Scientist: The target is a DUF551 domain-containing protein from Lachnospiraceae, with this sequence: MNILEKILEEIEERKKAYHMYSKEVDMIAMLDIRQRMRELNCVEKIIRSHMDEVKNDDWIPVEERLPEEDERYKGRKVIDVLVTTAKGKATKVQRQSHNGYWWWGRIYGEPTAWQPLPEPYIKNPK

The starting binder is a nanobody, numbered sequentially along its chain: QVQLQESGGGLVQAGGSLRLSCAASGSTSNILRTGWYRQAPGKQRELLASIFPDGSTDYADSVKDRFTISRDNAKNTVYLQINSLKPEDTAVYYCNSIVLLSPYSNEEYWGQGTQVTVSS

This is the structural model for those sequences.
């Protein structure tokens, strides 16, 4: 295991610890933990940009970026996306919001990754 | 885990009022949204009102003049005051809570429902 892989493993262990802690705290603390994990995800992304890429180019891990954090959805209050669950099932789900609160609407299973819906088919573009 | 129990339904004359209660128990500190829904026979379940941790609310246009959602944090109970009842309000009323399980995931919990019947 090279040094970059060891650093990624330590980041993953820290993310697991924050994830477990988030189950035992109130909503304010849970949202603060989310911001701390975002910082870890930024460091992880930098590290991975220096390693060979693996498959899953179209999928965005929820730990890396949630749909509301993506520039393509700036200003949106409801976002339709494809979601992969921990069991590997892919389905269309809404990312919903109210006054800065965000959640997954009607999802069966824990989400692990998401991707944009494809653009609709246009027979004769104008 | 969160358990939701509705109460307060029953038979009422048109023009009357009821207050429905949704009592939450279990791990309630991470409830992000509690909403009231209703479902009449043969129809889809519809969202009527929602309340959020900051106290803000949202209502369906069809009921915003007659229905009021509120919360008593000490009792972990969300209320729906339903006024000026009409026969078309006859339905099973359900409460529903969205609970954050982690920074990235949530789960949805439903009560068993309470029947509201409005006679003409």

Colleague: Every structure and every effect on binding here is a computed prediction, not a measurement.

Scientist: What does S102L, in the binder's CDR3, do?

Colleague: It is predicted to bind far worse. The serine only grazes target M30, and with leucine the binder has no reliable placement. There may be too little room for a larger side chain, but that faint contact doesn't settle it.

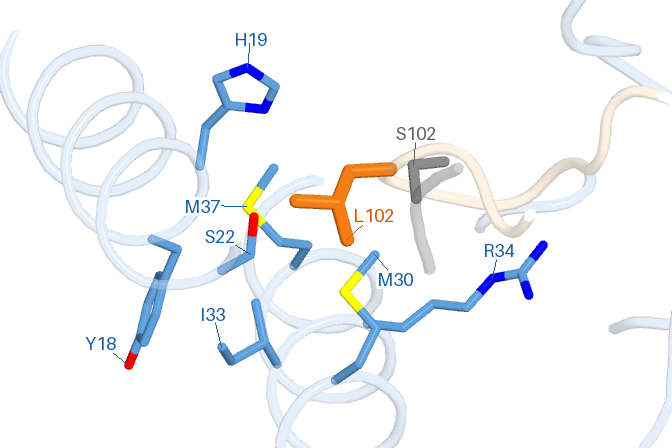
S102L near target S22, M30 and R34, with the old side chain gray, the new one orange and target residues blue. The close-ups each come from a single predicted structure, whose polar contacts are dashed; the text goes by what most predictions agree on, which may be fewer bonds.

Scientist: And L100F, in the same loop?

Colleague: That comes out far behind in the prediction. Leucine rests against target M27 and M30, whereas the variant finds no convincing pose. Phenylalanine is also hydrophobic, so its size or rigid ring may be the difficulty.

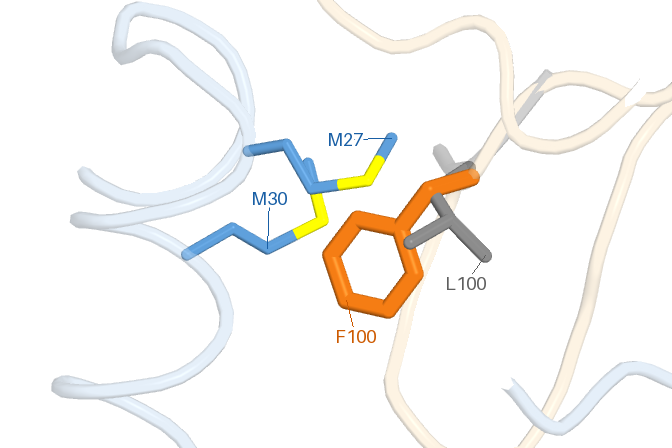
L100F laid onto the earlier design's pose, beside target M27 and M30.

Scientist: How does F52M/D54S fare in CDR2?

Colleague: By the score it is far inferior. Binder F52 lies against target H98, Y101 and W103, and binder D54 also meets that tyrosine. The variant cannot be placed with confidence. Losing a ring among aromatic neighbours is a plausible cause, though neither substitution is isolated.

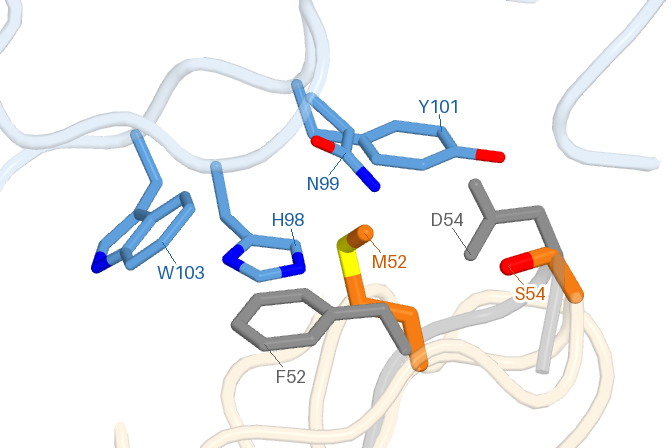
F52M/D54S overlaid on the earlier pose, with target H98, N99, Y101 and W103.

Scientist: What about R33S, in CDR1?

Colleague: It is predicted to bind much worse. Arginine leans on target W103, and no dependable pose emerges with serine. A long, cationic side chain suits a tryptophan ring, and serine is probably too short to take its place.

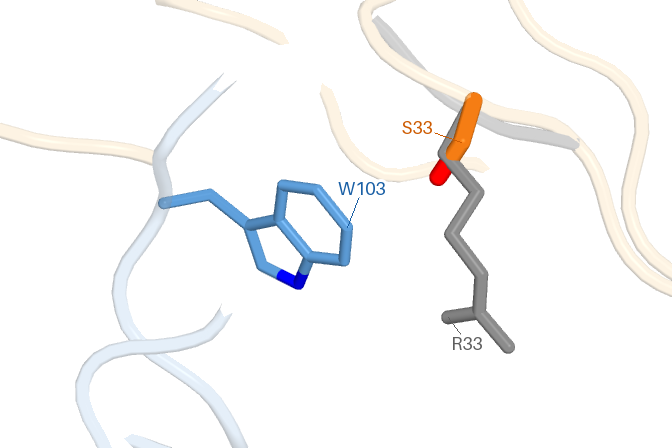
R33S superimposed on the earlier pose, next to target W103.

Scientist: What happens with P53V, in CDR2?

Colleague: It comes out about level, so the starting design remains the parent sequence. Valine, similarly small and nonpolar, keeps proline's contacts with target M27 and Y101, although binder F52 loses touch with that tyrosine. The proline ring appears dispensable.

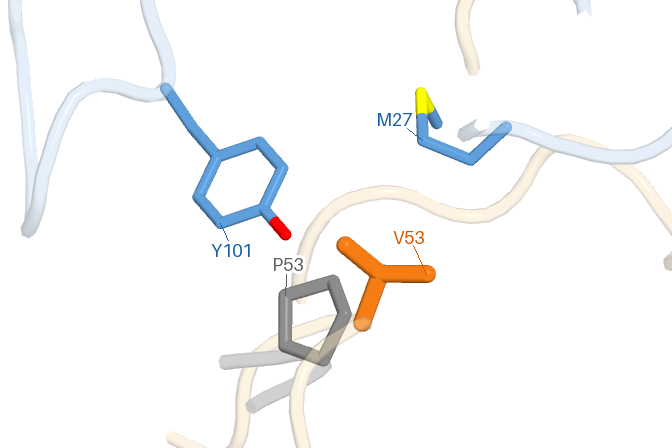
P53V with target M27 and Y101.

Scientist: And Y104D, in CDR3?

Colleague: This step is far inferior by the score. The tyrosine nestles against target M37, V62, E63 and L66, while its backbone hydrogen-bonds to target W104. With aspartate the placement becomes uncertain, perhaps because a short, negative side chain fits poorly among hydrophobic residues and a glutamate.

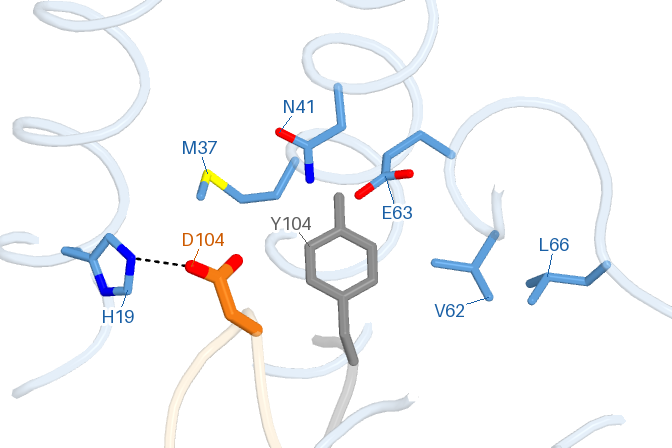
Y104D with target M37, V62, E63 and L66.

Scientist: What does F52M/Y104N give?

Colleague: A variant predicted to bind far worse, with no clear pose. It gives up two rings, one against target H98, Y101 and W103, the other against the patch around target V62. Either loss could be responsible.

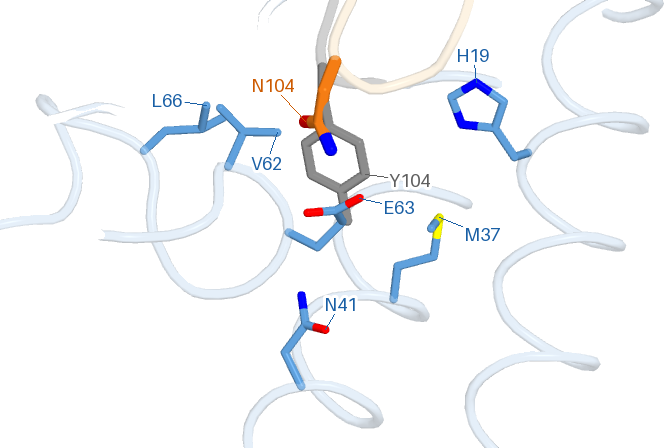
Y104N laid onto the earlier pose, near target M37, V62, E63 and L66.

Scientist: How about P53K/E108I, spanning CDR2 and CDR3?

Colleague: It comes out ahead in the prediction and becomes the parent sequence. Lysine drops proline's contacts with target M27 and Y101 and finds no steady partner. The glutamate had no steady partner, while isoleucine brushes target W104 and G105. The pose shifts, with binder N106 gaining contact with target W103 and binder S56 losing its hydrogen bond to target H98. Replacing a charge with a hydrophobic group near tryptophan may help, but the credit cannot be divided.

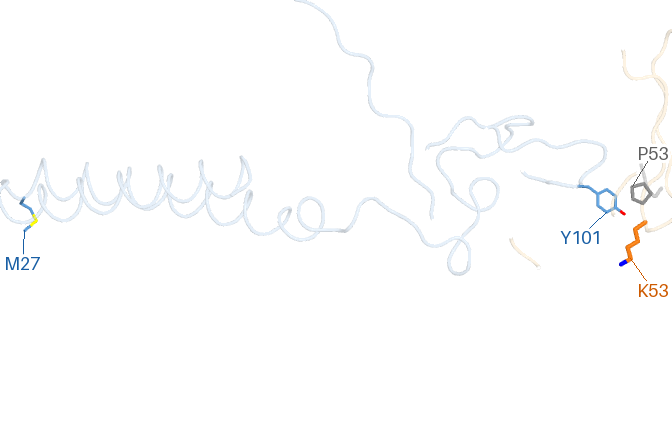
P53K with target M27 and Y101.

Scientist: On that parent sequence, what does S56R/I98V do?

Colleague: It falls far behind in the prediction. In CDR2, binder S56 hydrogen-bonds to target N99, and in CDR3, binder I98 sits against target W103. The variant has no trustworthy pose. Arginine might crowd its surroundings, or the shorter valine might leave a gap beside the tryptophan.

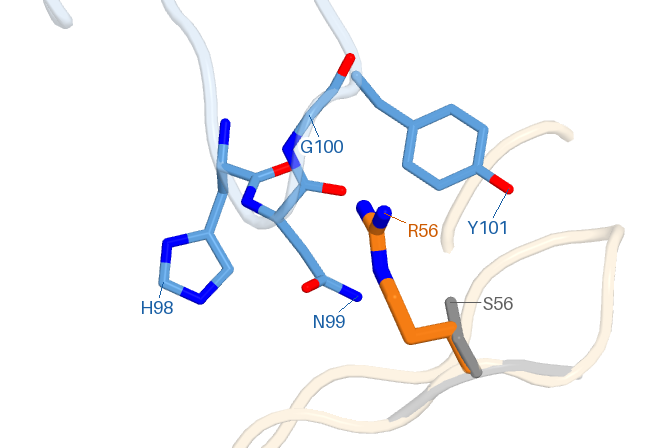
S56R overlaid on the earlier pose, with target H98, N99, G100 and Y101.

Scientist: And L32P/N106A, in CDR1 and CDR3?

Colleague: The pair is predicted to bind much worse. Binder L32 touches target Y101 and W103, while binder N106 lies against target W103 and W104 and hydrogen-bonds to the latter's backbone. No reliable arrangement survives. Alanine cannot make a side-chain hydrogen bond, and proline may distort CDR1, so both are suspects.

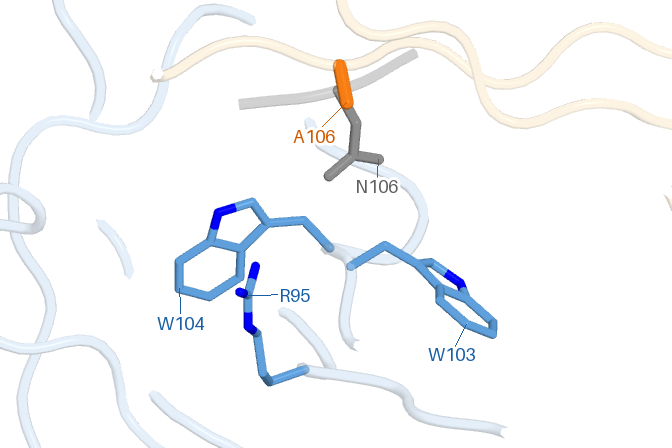
N106A superimposed on the earlier pose, with target R95, W103 and W104.

Scientist: What comes of Y104M?

Colleague: It is inferior by the score. Methionine keeps tyrosine's contacts with target V62 and E63 and the backbone bond to target W104, and also reaches target L66. Elsewhere, binder S56 and the backbone of binder P103 gain hydrogen bonds to target H98 and R95, respectively. However, binder F52, D58 and S105 lose their respective packing against target Y101, H98 and P111. Methionine seems to suit the local patch while supporting the wider interface less well.

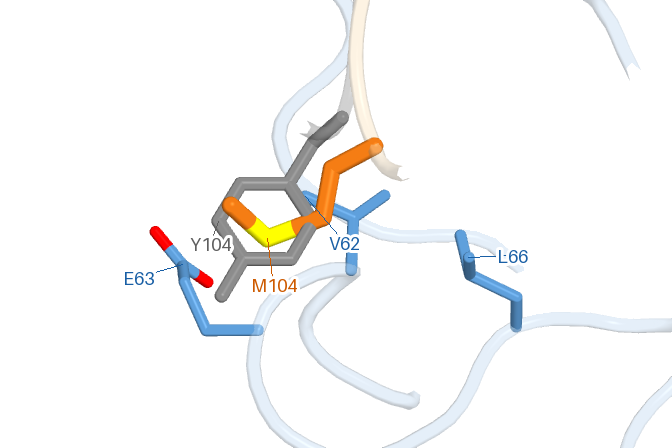
Y104M with target V62, E63 and L66.

Scientist: How does S50A/D54T, in CDR2, turn out?

Colleague: It is predicted to bind better and is carried forward. Serine had no steady contact, and alanine just reaches target H98. Threonine only skims target Y101, where aspartate made fuller contact. Binder R33 gains a hydrogen bond to target H98, while binder S56 loses its bond to target N99. Lower polarity beside these rings may help, though the light contacts explain little and neither substitution is tested alone.

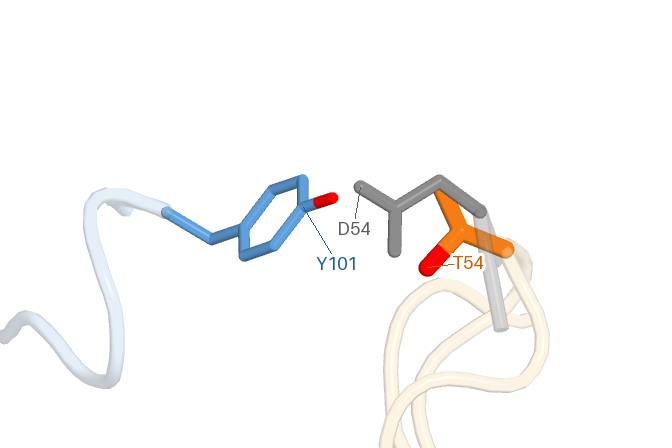
D54T beside target Y101.

Scientist: What about Y104R/S105Y, in CDR3?

Colleague: That step comes out far behind in the prediction. Arginine keeps the old tyrosine's contacts, adds target L66 and hydrogen-bonds to the backbones of target V62 and E63. The new tyrosine covers target G109, E110 and P111, where serine met only the proline. Binder R33 loses its bond to target H98, but otherwise the contacts don't explain so large a drop.

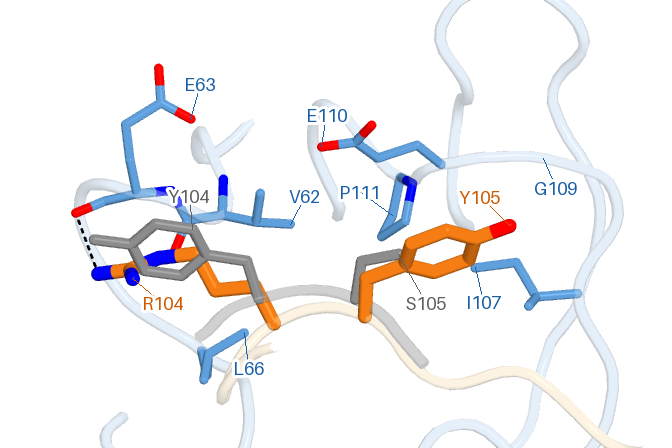
Y104R/S105Y with target V62, E63, L66, G109, E110 and P111.

Scientist: And D58H/I108L, in CDR2 and CDR3?

Colleague: By the score, it is far inferior. Binder D58 both touches and hydrogen-bonds to target H98, and in this parent sequence binder I108 rests on target G105. The variant's placement is unresolved. Histidine may be a poor replacement for the carboxylate, or leucine's different branching may spoil the fit.

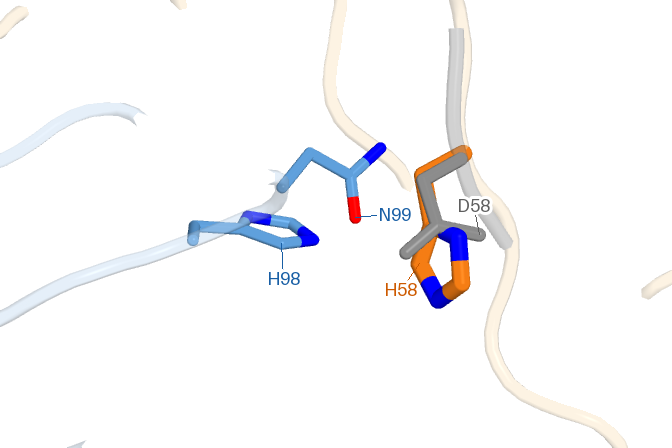
D58H laid onto the earlier pose, beside target H98 and N99.

Scientist: What does S105W do?

Colleague: It is superior by the score and is kept. Serine touched only target P111, whereas tryptophan spreads across target G109, E110 and P111 and hydrogen-bonds to the glycine's backbone. Binder Y104 also regains target L66. A broad ring with an NH donor plausibly suits this loop. Since tyrosine covered the same residues, arginine may have been the problem in Y104R/S105Y, although that tyrosine also lacked the hydrogen bond.

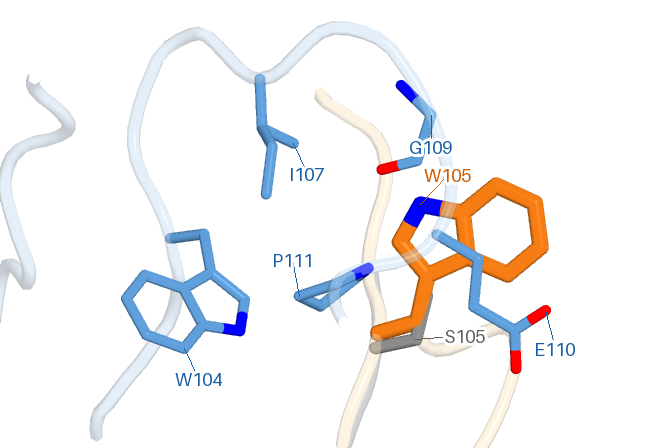
S105W with target W104, I107, G109, E110 and P111.

Scientist: Which design is best overall?

Colleague: The one carrying S50A/P53K/D54T/S105W/E108I. It is predicted to bind far better than the start, with a confidently modelled interface. Its sequence is: QVQLQESGGGLVQAGGSLRLSCAASGSTSNILRTGWYRQAPGKQRELLAAIFKTGSTDYADSVKDRFTISRDNAKNTVYLQINSLKPEDTAVYYCNSIVLLSPYWNEIYWGQGTQVTVSS

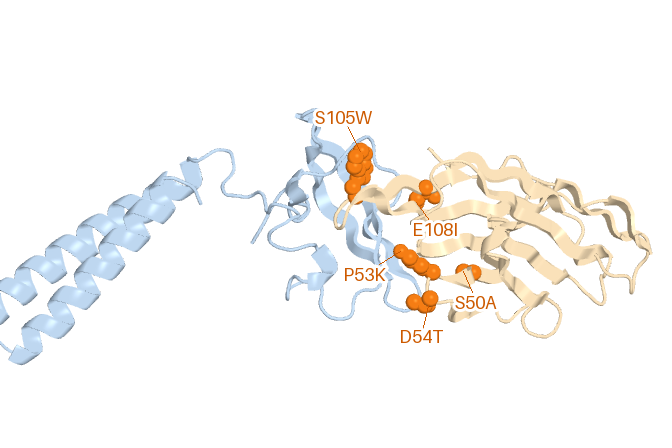
The final complex, with the target pale blue, the binder pale orange and side chains that differ from the start as orange spheres.

Scientist: So what does this target want from a binder?

Colleague: The predictions favor covering the aromatic residues on its strands. Target H98, Y101 and W103 are met by a ring at binder position 52, aliphatic side chains at 32 and 98, and arginine at 33. That arginine and binder D58 both hydrogen-bond to target H98.

In CDR3, they favor tyrosine at 104 against target V62, E63 and L66, and tryptophan at 105 across target G109 to P111. Binder N106 bonds to the backbone of target W104, and binder I108 lies on target G105. Binder position 53 appears tolerant, while the gains involving 50, 53, 54 and 108 come only from paired substitutions.

The predictions disfavor leucine at binder position 102, phenylalanine at 100, serine at 33 and every replacement tried for Y104. Changes at binder positions 32, 52, 56, 58, 98 and 106 deserve caution, though they lose only in pairs, so the blame is uncertain. Extra contacts alone are not enough: the favored design extends over the target's loop while keeping its aromatic residues covered.